# Recognition of a bacterial helical surface by a nanobody

A surface that mixes hydrocarbon with charge poses a double problem: a binder must cover the nonpolar side chains while leaving their charged neighbours with water or a suitable partner. The target here, a putative stabilisation protein from the Rhizobium/Agrobacterium group, presented such a surface across its helices and an adjoining strand.

Target sequence: MKLRYTTRALREIDEAISYIGNHSPQGADNVAVRIREALTFLREQPFAGSVTSRKNTRRFFLKPYPYTVYYRVGAGEIIIQRFRHTSRKS

Starting nanobody (VHH): EVQLVESGGRLVRTGGSLRLSCAASGSTSSVLDYGWFRQAPGKEREVVALILLRLLIEWHADFVKGRFTISRDNAKNTVYLQMNSLKPEDTAVYYCAARTFSRSPDYWGQGTQVTVSS

Co-folded model of the target and the binder:
């Protein structure tokens, strides 16, 4: 499976790492490792995430962190669409 | 603080190749990602390619996919943009940028002019 990213997803991942890194530089390294592990897992297990109300969009909880990966499974590829705080209220 | 200096921009013919360099100095250990951006006259600045260091991700915009490649030499703290199959539409000032942990704005170089003639 090819792994692709929207620019919005890349920016949101960077913002999350930056937020954590401002409080704990070691924390930034740790969450980055967890993100890489999750992306590798999703590439191997594309349907592991839960379905959502949006067509073809799945979500994967990045435990133990309060972040959720939103992605779509296409023909031979996974498109990472969003990376958002799981319980954030606007 | 991070300082970025671009080099390598010049006049090249359509179909030609060019490698841009971005030398990074200062607090480079705190950098999350580097990017190449471009701005043509009368247009908004647009992202060309990104390298996310902690995630080991190299990303390229669709309009340059297969033609441009971002890379980094850790030993030299230098980020490159290899540009192949250049088109007149690629004519722009190319900027290197870096984002760090802090809430500070992104760091930008002064830009390097790339001109592709027919």
């Amino acid at each position: 499976m090819k792994l692709r990213y929207t620019t919005r997803a890349l920016r949101e991942i960077d913002e999350a790492i930056s937020y954590i890194g401002n409080h704990s530089p070691q924390g930034a390294d740790n969450v980055a490792v967890r993100i890489r592990e999750a992306l590798t897992f999703l590439r191997e297990q594309p349907f592991a995430g839960s379905v959502t109300s949006r067509k073809n969009t799945r979500r994967f909880f990045l435990k133990p962190y309060p972040y959720t990966v939103y992605y779509r499974v296409g023909a031979g590829e996974i498109i990472i669409q969003r990376f958002r705080h799981t319980s954030r209220k606007s | 603080e991070v300082q970025l200096v671009e080099s390598g921009g010049r006049l090249v013919r359509t179909g030609g190749s060019l490698r841009l360099s971005c030398a990074a100095s200062g607090s480079t250990s705190s950098v999350l990602d580097y990017g190449w951006f471009r701005q043509a006259p009368g247009k908004e600045r647009e992202v060309v390619a990104l390298i996310l260091l902690r995630l080991l991700i190299e990303w390229h915009a669709d309009f340059v996919k297969g033609r441009f490649t971002i890379s980094r030499d850790n030993a030299k703290n230098t980020v490159y943009l290899q540009m192949n199959s250049l088109k007149p539409e690629d004519t722009a000032v190319y900027y290197c940028a870096a984002r760090t942990f802090s809430r500070s704005p992104d760091y930008w170089g002064q830009g390097t002019q790339v001109t592709v003639s027919s």

All structures and binding effects described here were predicted by computer, and none was measured. Residues are numbered sequentially along each chain, without an antibody scheme. Each mutant was made from, and compared with, the working design, meaning the best sequence up to that point.

## The CDR loops against the helices

Under R54Q, interaction with the target was predicted to be strongly disfavoured. In CDR2, R54 had formed a salt bridge with target D29, rested on target A32 and shared a backbone hydrogen bond with target R36. Glutamine, shorter and uncharged, could not supply that salt bridge and perhaps covered too little of the helix. The mutant could not be placed reliably.

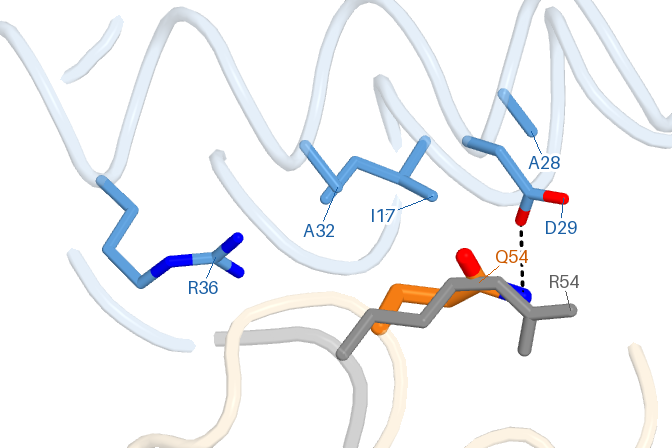
R54Q near target D29, A32 and R36, with the old side chain gray, the new one orange and target residues blue. Each close-up shows one of several predicted models, with close polar atoms joined by dashes; some don't hold up in repeat predictions, and the text doesn't count them.

For L32V+D106Y against the working design, the computed verdict was far worse. L32 in CDR1 had leaned on target S18, whereas D106 in CDR3 had no lasting contact. No dependable complex emerged, and the loss could not be assigned to either mutation.

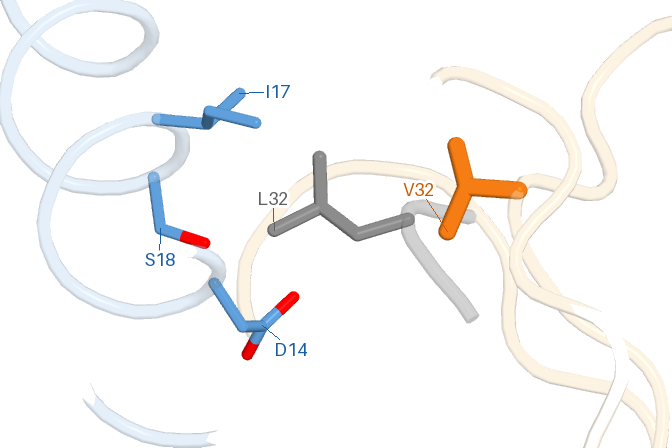
L32V beside target D14, I17 and S18.

Assessed for binding, L32F+D33Q+L52R was predicted to hold the target about as strongly as the working design. Q33 replaced a like-charge encounter with target D14 by a hydrogen bond. R52 added a salt bridge to that aspartate and reached target L10, while F32 lay against target I17 instead of S18. However, binder L55 lost target I13 and binder W59 lost target T7. Gains and losses may have cancelled, and the mutations were not kept.

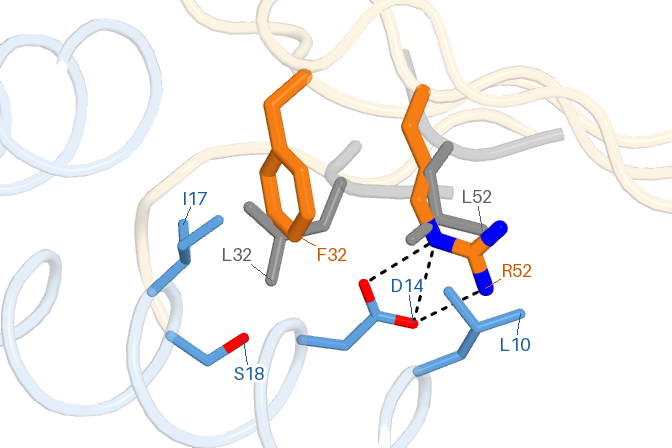
L52R and L32F with target L10, D14, I17 and S18.

By the model's reckoning, R54K+S102W was a weaker binder than the working design. Lysine preserved the charge that had paired with target D29 but lacked arginine's flat guanidinium group. Tryptophan added bulk where S102 had only grazed target S18 and N22. With no trustworthy structure, either change remained a possible cause.

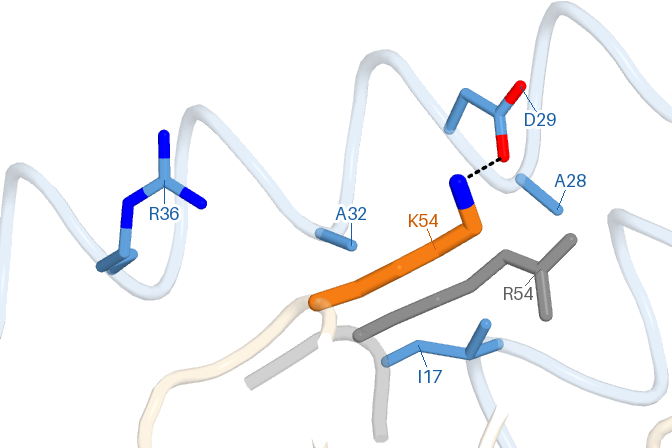
R54K near target D29, A32 and R36.

## Around target R11 and D14

The predicted affinity of D33S+R99V came out ahead of the working design. Binder D33 had sat near target D14, acid beside acid, and binder R99 near target R11, base beside base. Serine now hydrogen-bonded to D14, while valine only brushed R11. Relief of repulsion was a plausible explanation, although the contributions were not separated. Both mutations were carried forward.

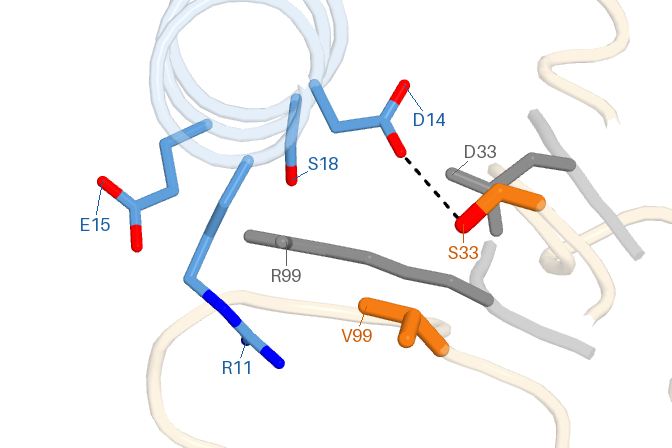
D33S and R99V with target R11, D14, E15 and S18.

Modelled binding strength for S33P seemed lower than for the new working design. Proline still touched target D14 but could not donate serine's hydrogen bond. Binder L32 also lost target S18, binder L52 lost D14, and binder F101 picked up target R11 and D14, suggesting that the rigid ring had disturbed the surrounding fit.

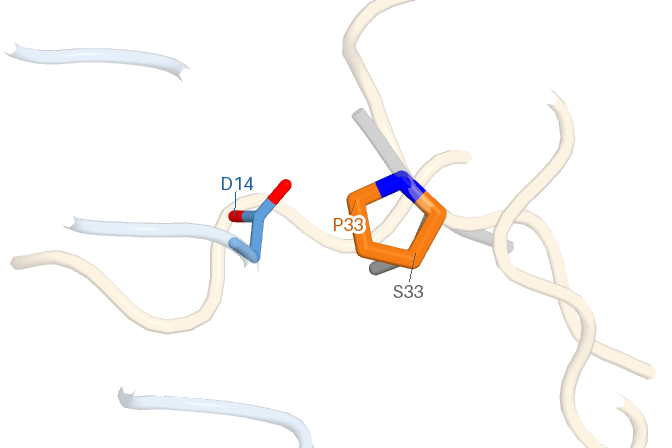
S33P beside target D14.

## CDR1, CDR2 and the nonpolar face

With L32F+L55D, the predicted interaction was heavily disfavoured. L55 in CDR2 had nestled among target I13, I17, A32 and I35, and binder L32 against target D14 and S18. The mutant had no well-defined binding mode. Burying a carboxylate among hydrocarbons is costly, which made L55D the likelier cause, particularly as F32 had been tolerated in another combination.

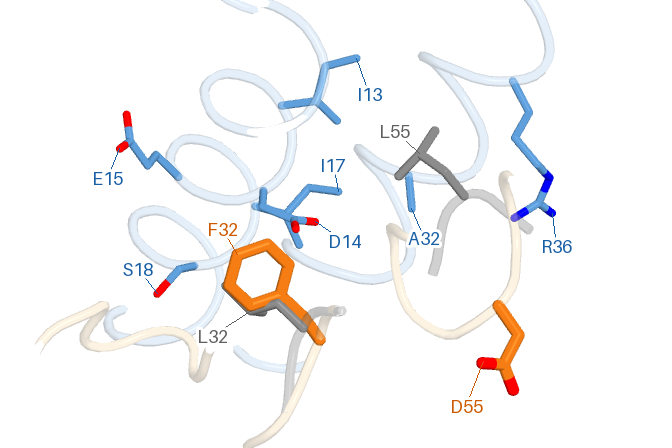
L32F+L55D laid onto the earlier design's pose, with target I13, D14, I17, S18 and A32.

Compared with the working design, S33R+I57V was computed to be far worse. Arginine put a long chain where serine had bonded to target D14, and valine shortened a CDR2 side chain that had rested on target Y5 and L10. Crowding, poorer packing or both could have contributed, but the complex was too uncertain to tell.

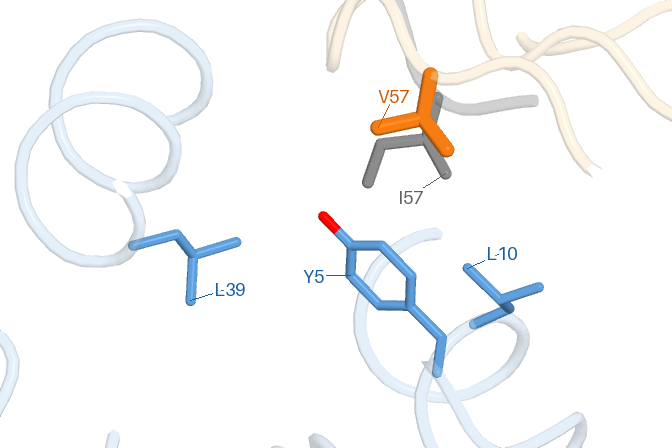
I57V with target Y5, L10 and L39.

When S33Y was assessed alone, it was predicted to bind much less strongly than the working design, and its placement was unreliable. Tyrosine retained a hydroxyl but carried it at the far end of a large ring. The space beside target D14 presumably could not accommodate that shape.

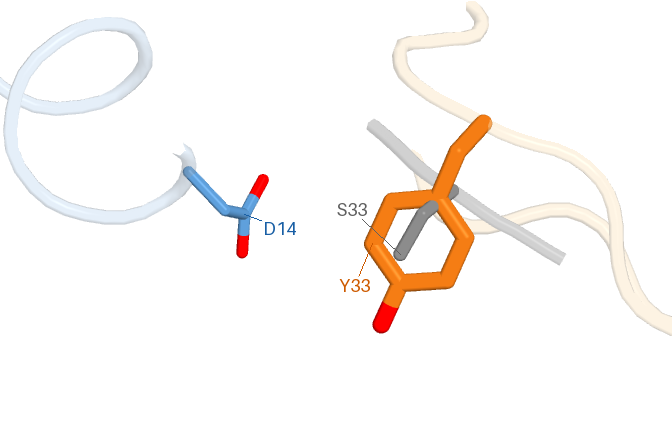
S33Y beside target D14.

The model reckoned L50V+L52D+L55G a far weaker binder and found no convincing arrangement for it. Binder L50 had merely skimmed target L10, but L52 had lain against target L10 and D14, where an aspartate would face another acid. Glycine at binder position 55 removed the whole side chain from the nonpolar patch. These last two changes looked the more damaging, though neither was isolated.

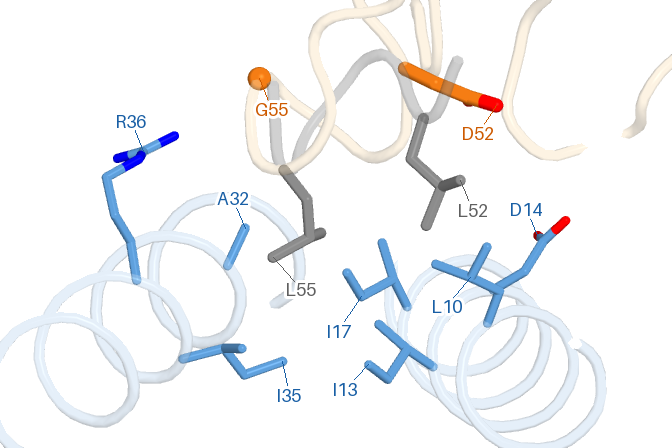
L52D and L55G with target L10, I13, D14, I17, A32 and I35.

Set against the working design, the computed affinity of S33Y+L50H+R54M came out far behind, without a credible complex. Histidine brought polarity near target L10, and methionine gave up the charge that had paired with target D29. Since S33Y had been very costly alone, little could be concluded about its companions.

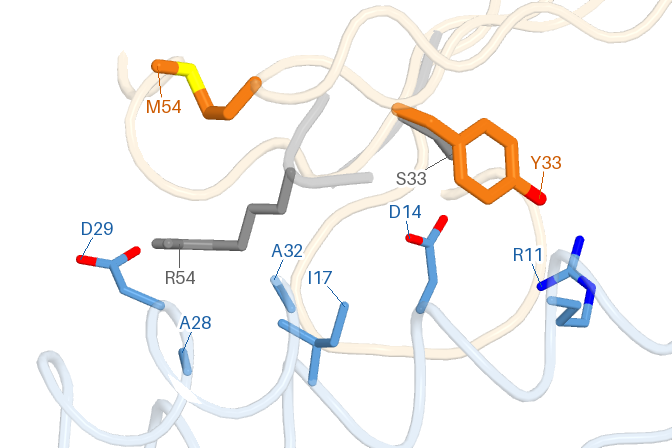
R54M and S33Y laid onto the earlier design's pose, with target D14, I17, D29 and A32.

## CDR3 near target R11 and E15

Predicted binding strength for D106Y seemed higher than for the working design. In this background D106 had formed a salt bridge with target R11, whereas tyrosine made only glancing contact with target R11 and E15. Those local contacts did not explain the gain, but binder T100 acquired a backbone hydrogen bond to target S18, so CDR3 may have settled more favourably. D106Y was kept. Its earlier showing alongside L32V may have reflected that partner or the different background.

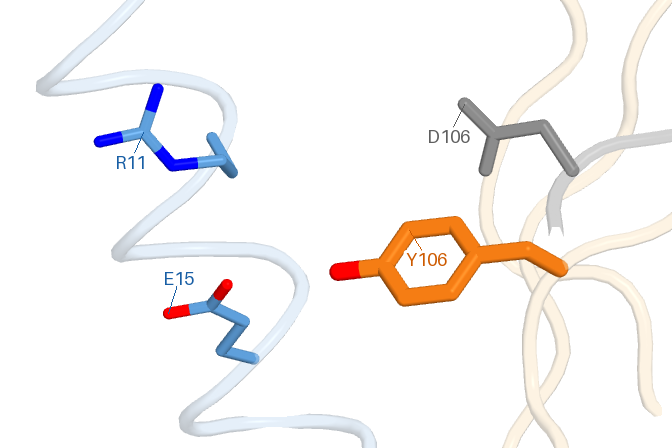
D106Y beside target R11 and E15.

## The surface around target I17 and A32

Under L55H, interaction was expected to be strongly disfavoured. Leucine's contacts with target I13, I17, A32 and I35 gave way to an ill-defined complex. A flat, polar imidazole probably suited this aliphatic patch poorly. This single mutation supported the suspicion raised by aspartate and glycine at the same position.

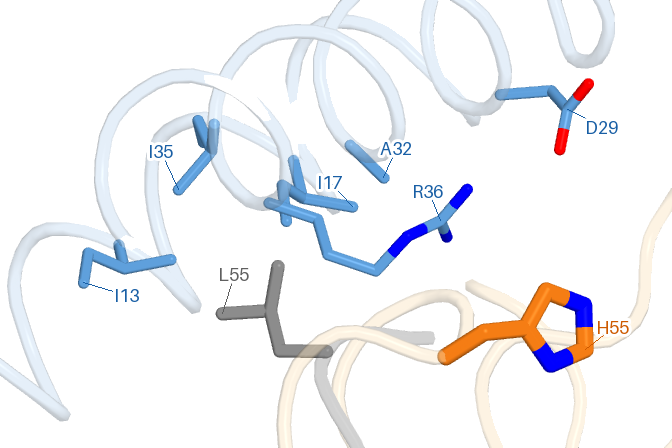
L55H among target I13, I17, A32 and I35.

For L32I+R54Y+F101L versus the working design, the prediction was better binding. Y54 surrendered the salt bridge but spread across target I17, A28, D29 and A32, keeping the backbone hydrogen bond to target R36. I32 retained target D14 and I17 while releasing S18. L101 also left S18, stayed on target G21 and formed a hydrogen bond between its backbone and that of target N22. Binder V47 and L50 closed onto target T7 and L10, respectively. Broader packing may have helped, and all three mutations were carried forward together.

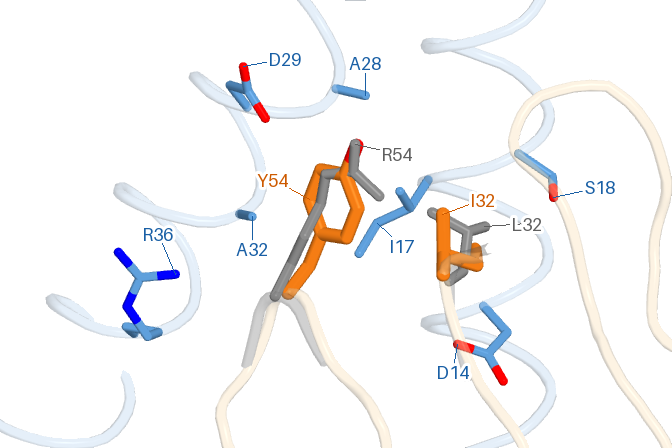
R54Y and L32I with target D14, I17, S18, A28, D29 and A32.

On assessment, I32V+L101F was predicted to bind about as strongly as the working design. V32 added target S18 to its contacts. F101 exchanged the backbone bond to target N22 for one to S18 and covered target G21, N22, P25 and A28, while binder V47 lost target T7. The wider coverage brought no evident advantage, so the working design stood.

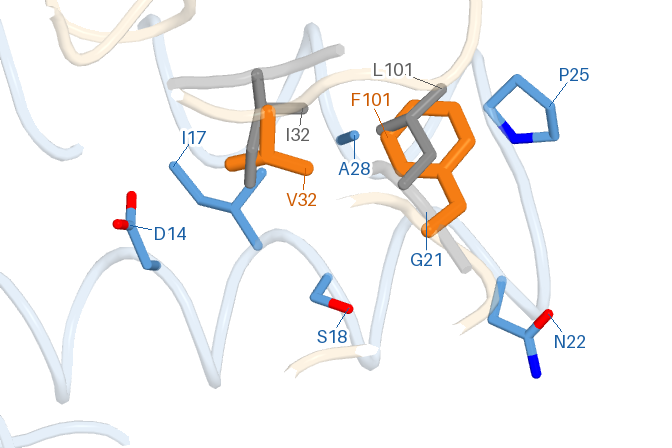
L101F and I32V with target D14, I17, S18, G21, N22 and P25.

By the model's estimate, Y54R was about as good a binder as the working design. Arginine restored the salt bridge to target D29 and stayed on A32, but gave up tyrosine's wider packing and the backbone bond to target R36. Binder L55 took over from L56 against R36. Ion pairing and aromatic packing thus seemed comparable solutions, suggesting that tyrosine alone had not produced the earlier gain. Y54 was retained.

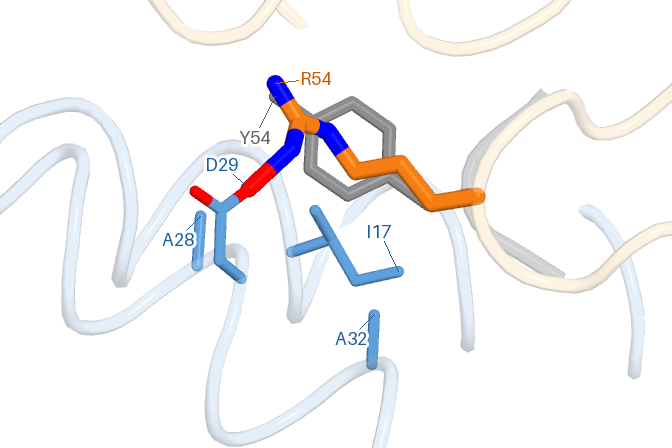
Y54R with target I17, A28, D29 and A32.

## The interface as a whole

The best design of the series carried L32I+D33S+R54Y+R99V+F101L+D106Y. It was predicted to bind far better than the starting nanobody, through a confidently modelled interface.

Final sequence: EVQLVESGGRLVRTGGSLRLSCAASGSTSSVISYGWFRQAPGKEREVVALILLYLLIEWHADFVKGRFTISRDNAKNTVYLQMNSLKPEDTAVYYCAAVTLSRSPYYWGQGTQVTVSS

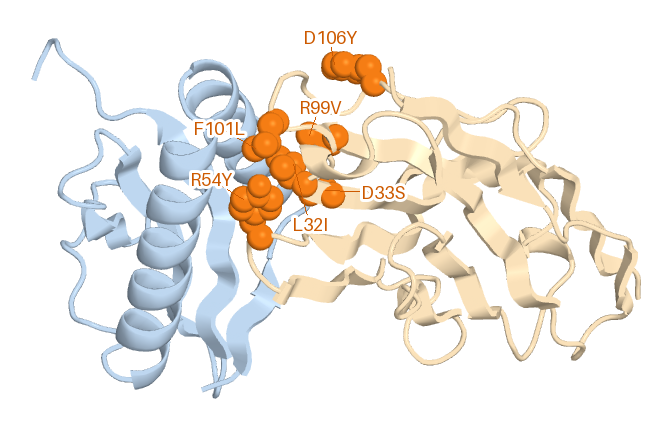
The final complex, with the target pale blue, the binder pale orange and side chains that differ from the start as orange spheres.

The predictions favoured a nonpolar core supplied by CDR2: leucine at binder position 55 against target I13, A32 and I35, with binder L50, L52, I57 and W59 covering the region of target Y5, T7 and L10. The hydrogen bond from W59 to the target Y5 backbone and the salt bridge from binder D62 to target R4 were present in both starting and final designs, although neither binder residue was varied.

Around that core, the predictions favoured a broad, flat group at binder position 54, either tyrosine or arginine, and a small hydrogen-bond donor at 33 together with uncharged valine at 99. In that setting tyrosine was preferred to aspartate at 106. Binder positions 32 and 101 accepted more than one hydrophobic side chain, depending on context. The choices to avoid, by the same predictions, were a polar or absent side chain at 55, glutamine at 54, proline or tyrosine at 33, and probably like charges facing target R11 and D14.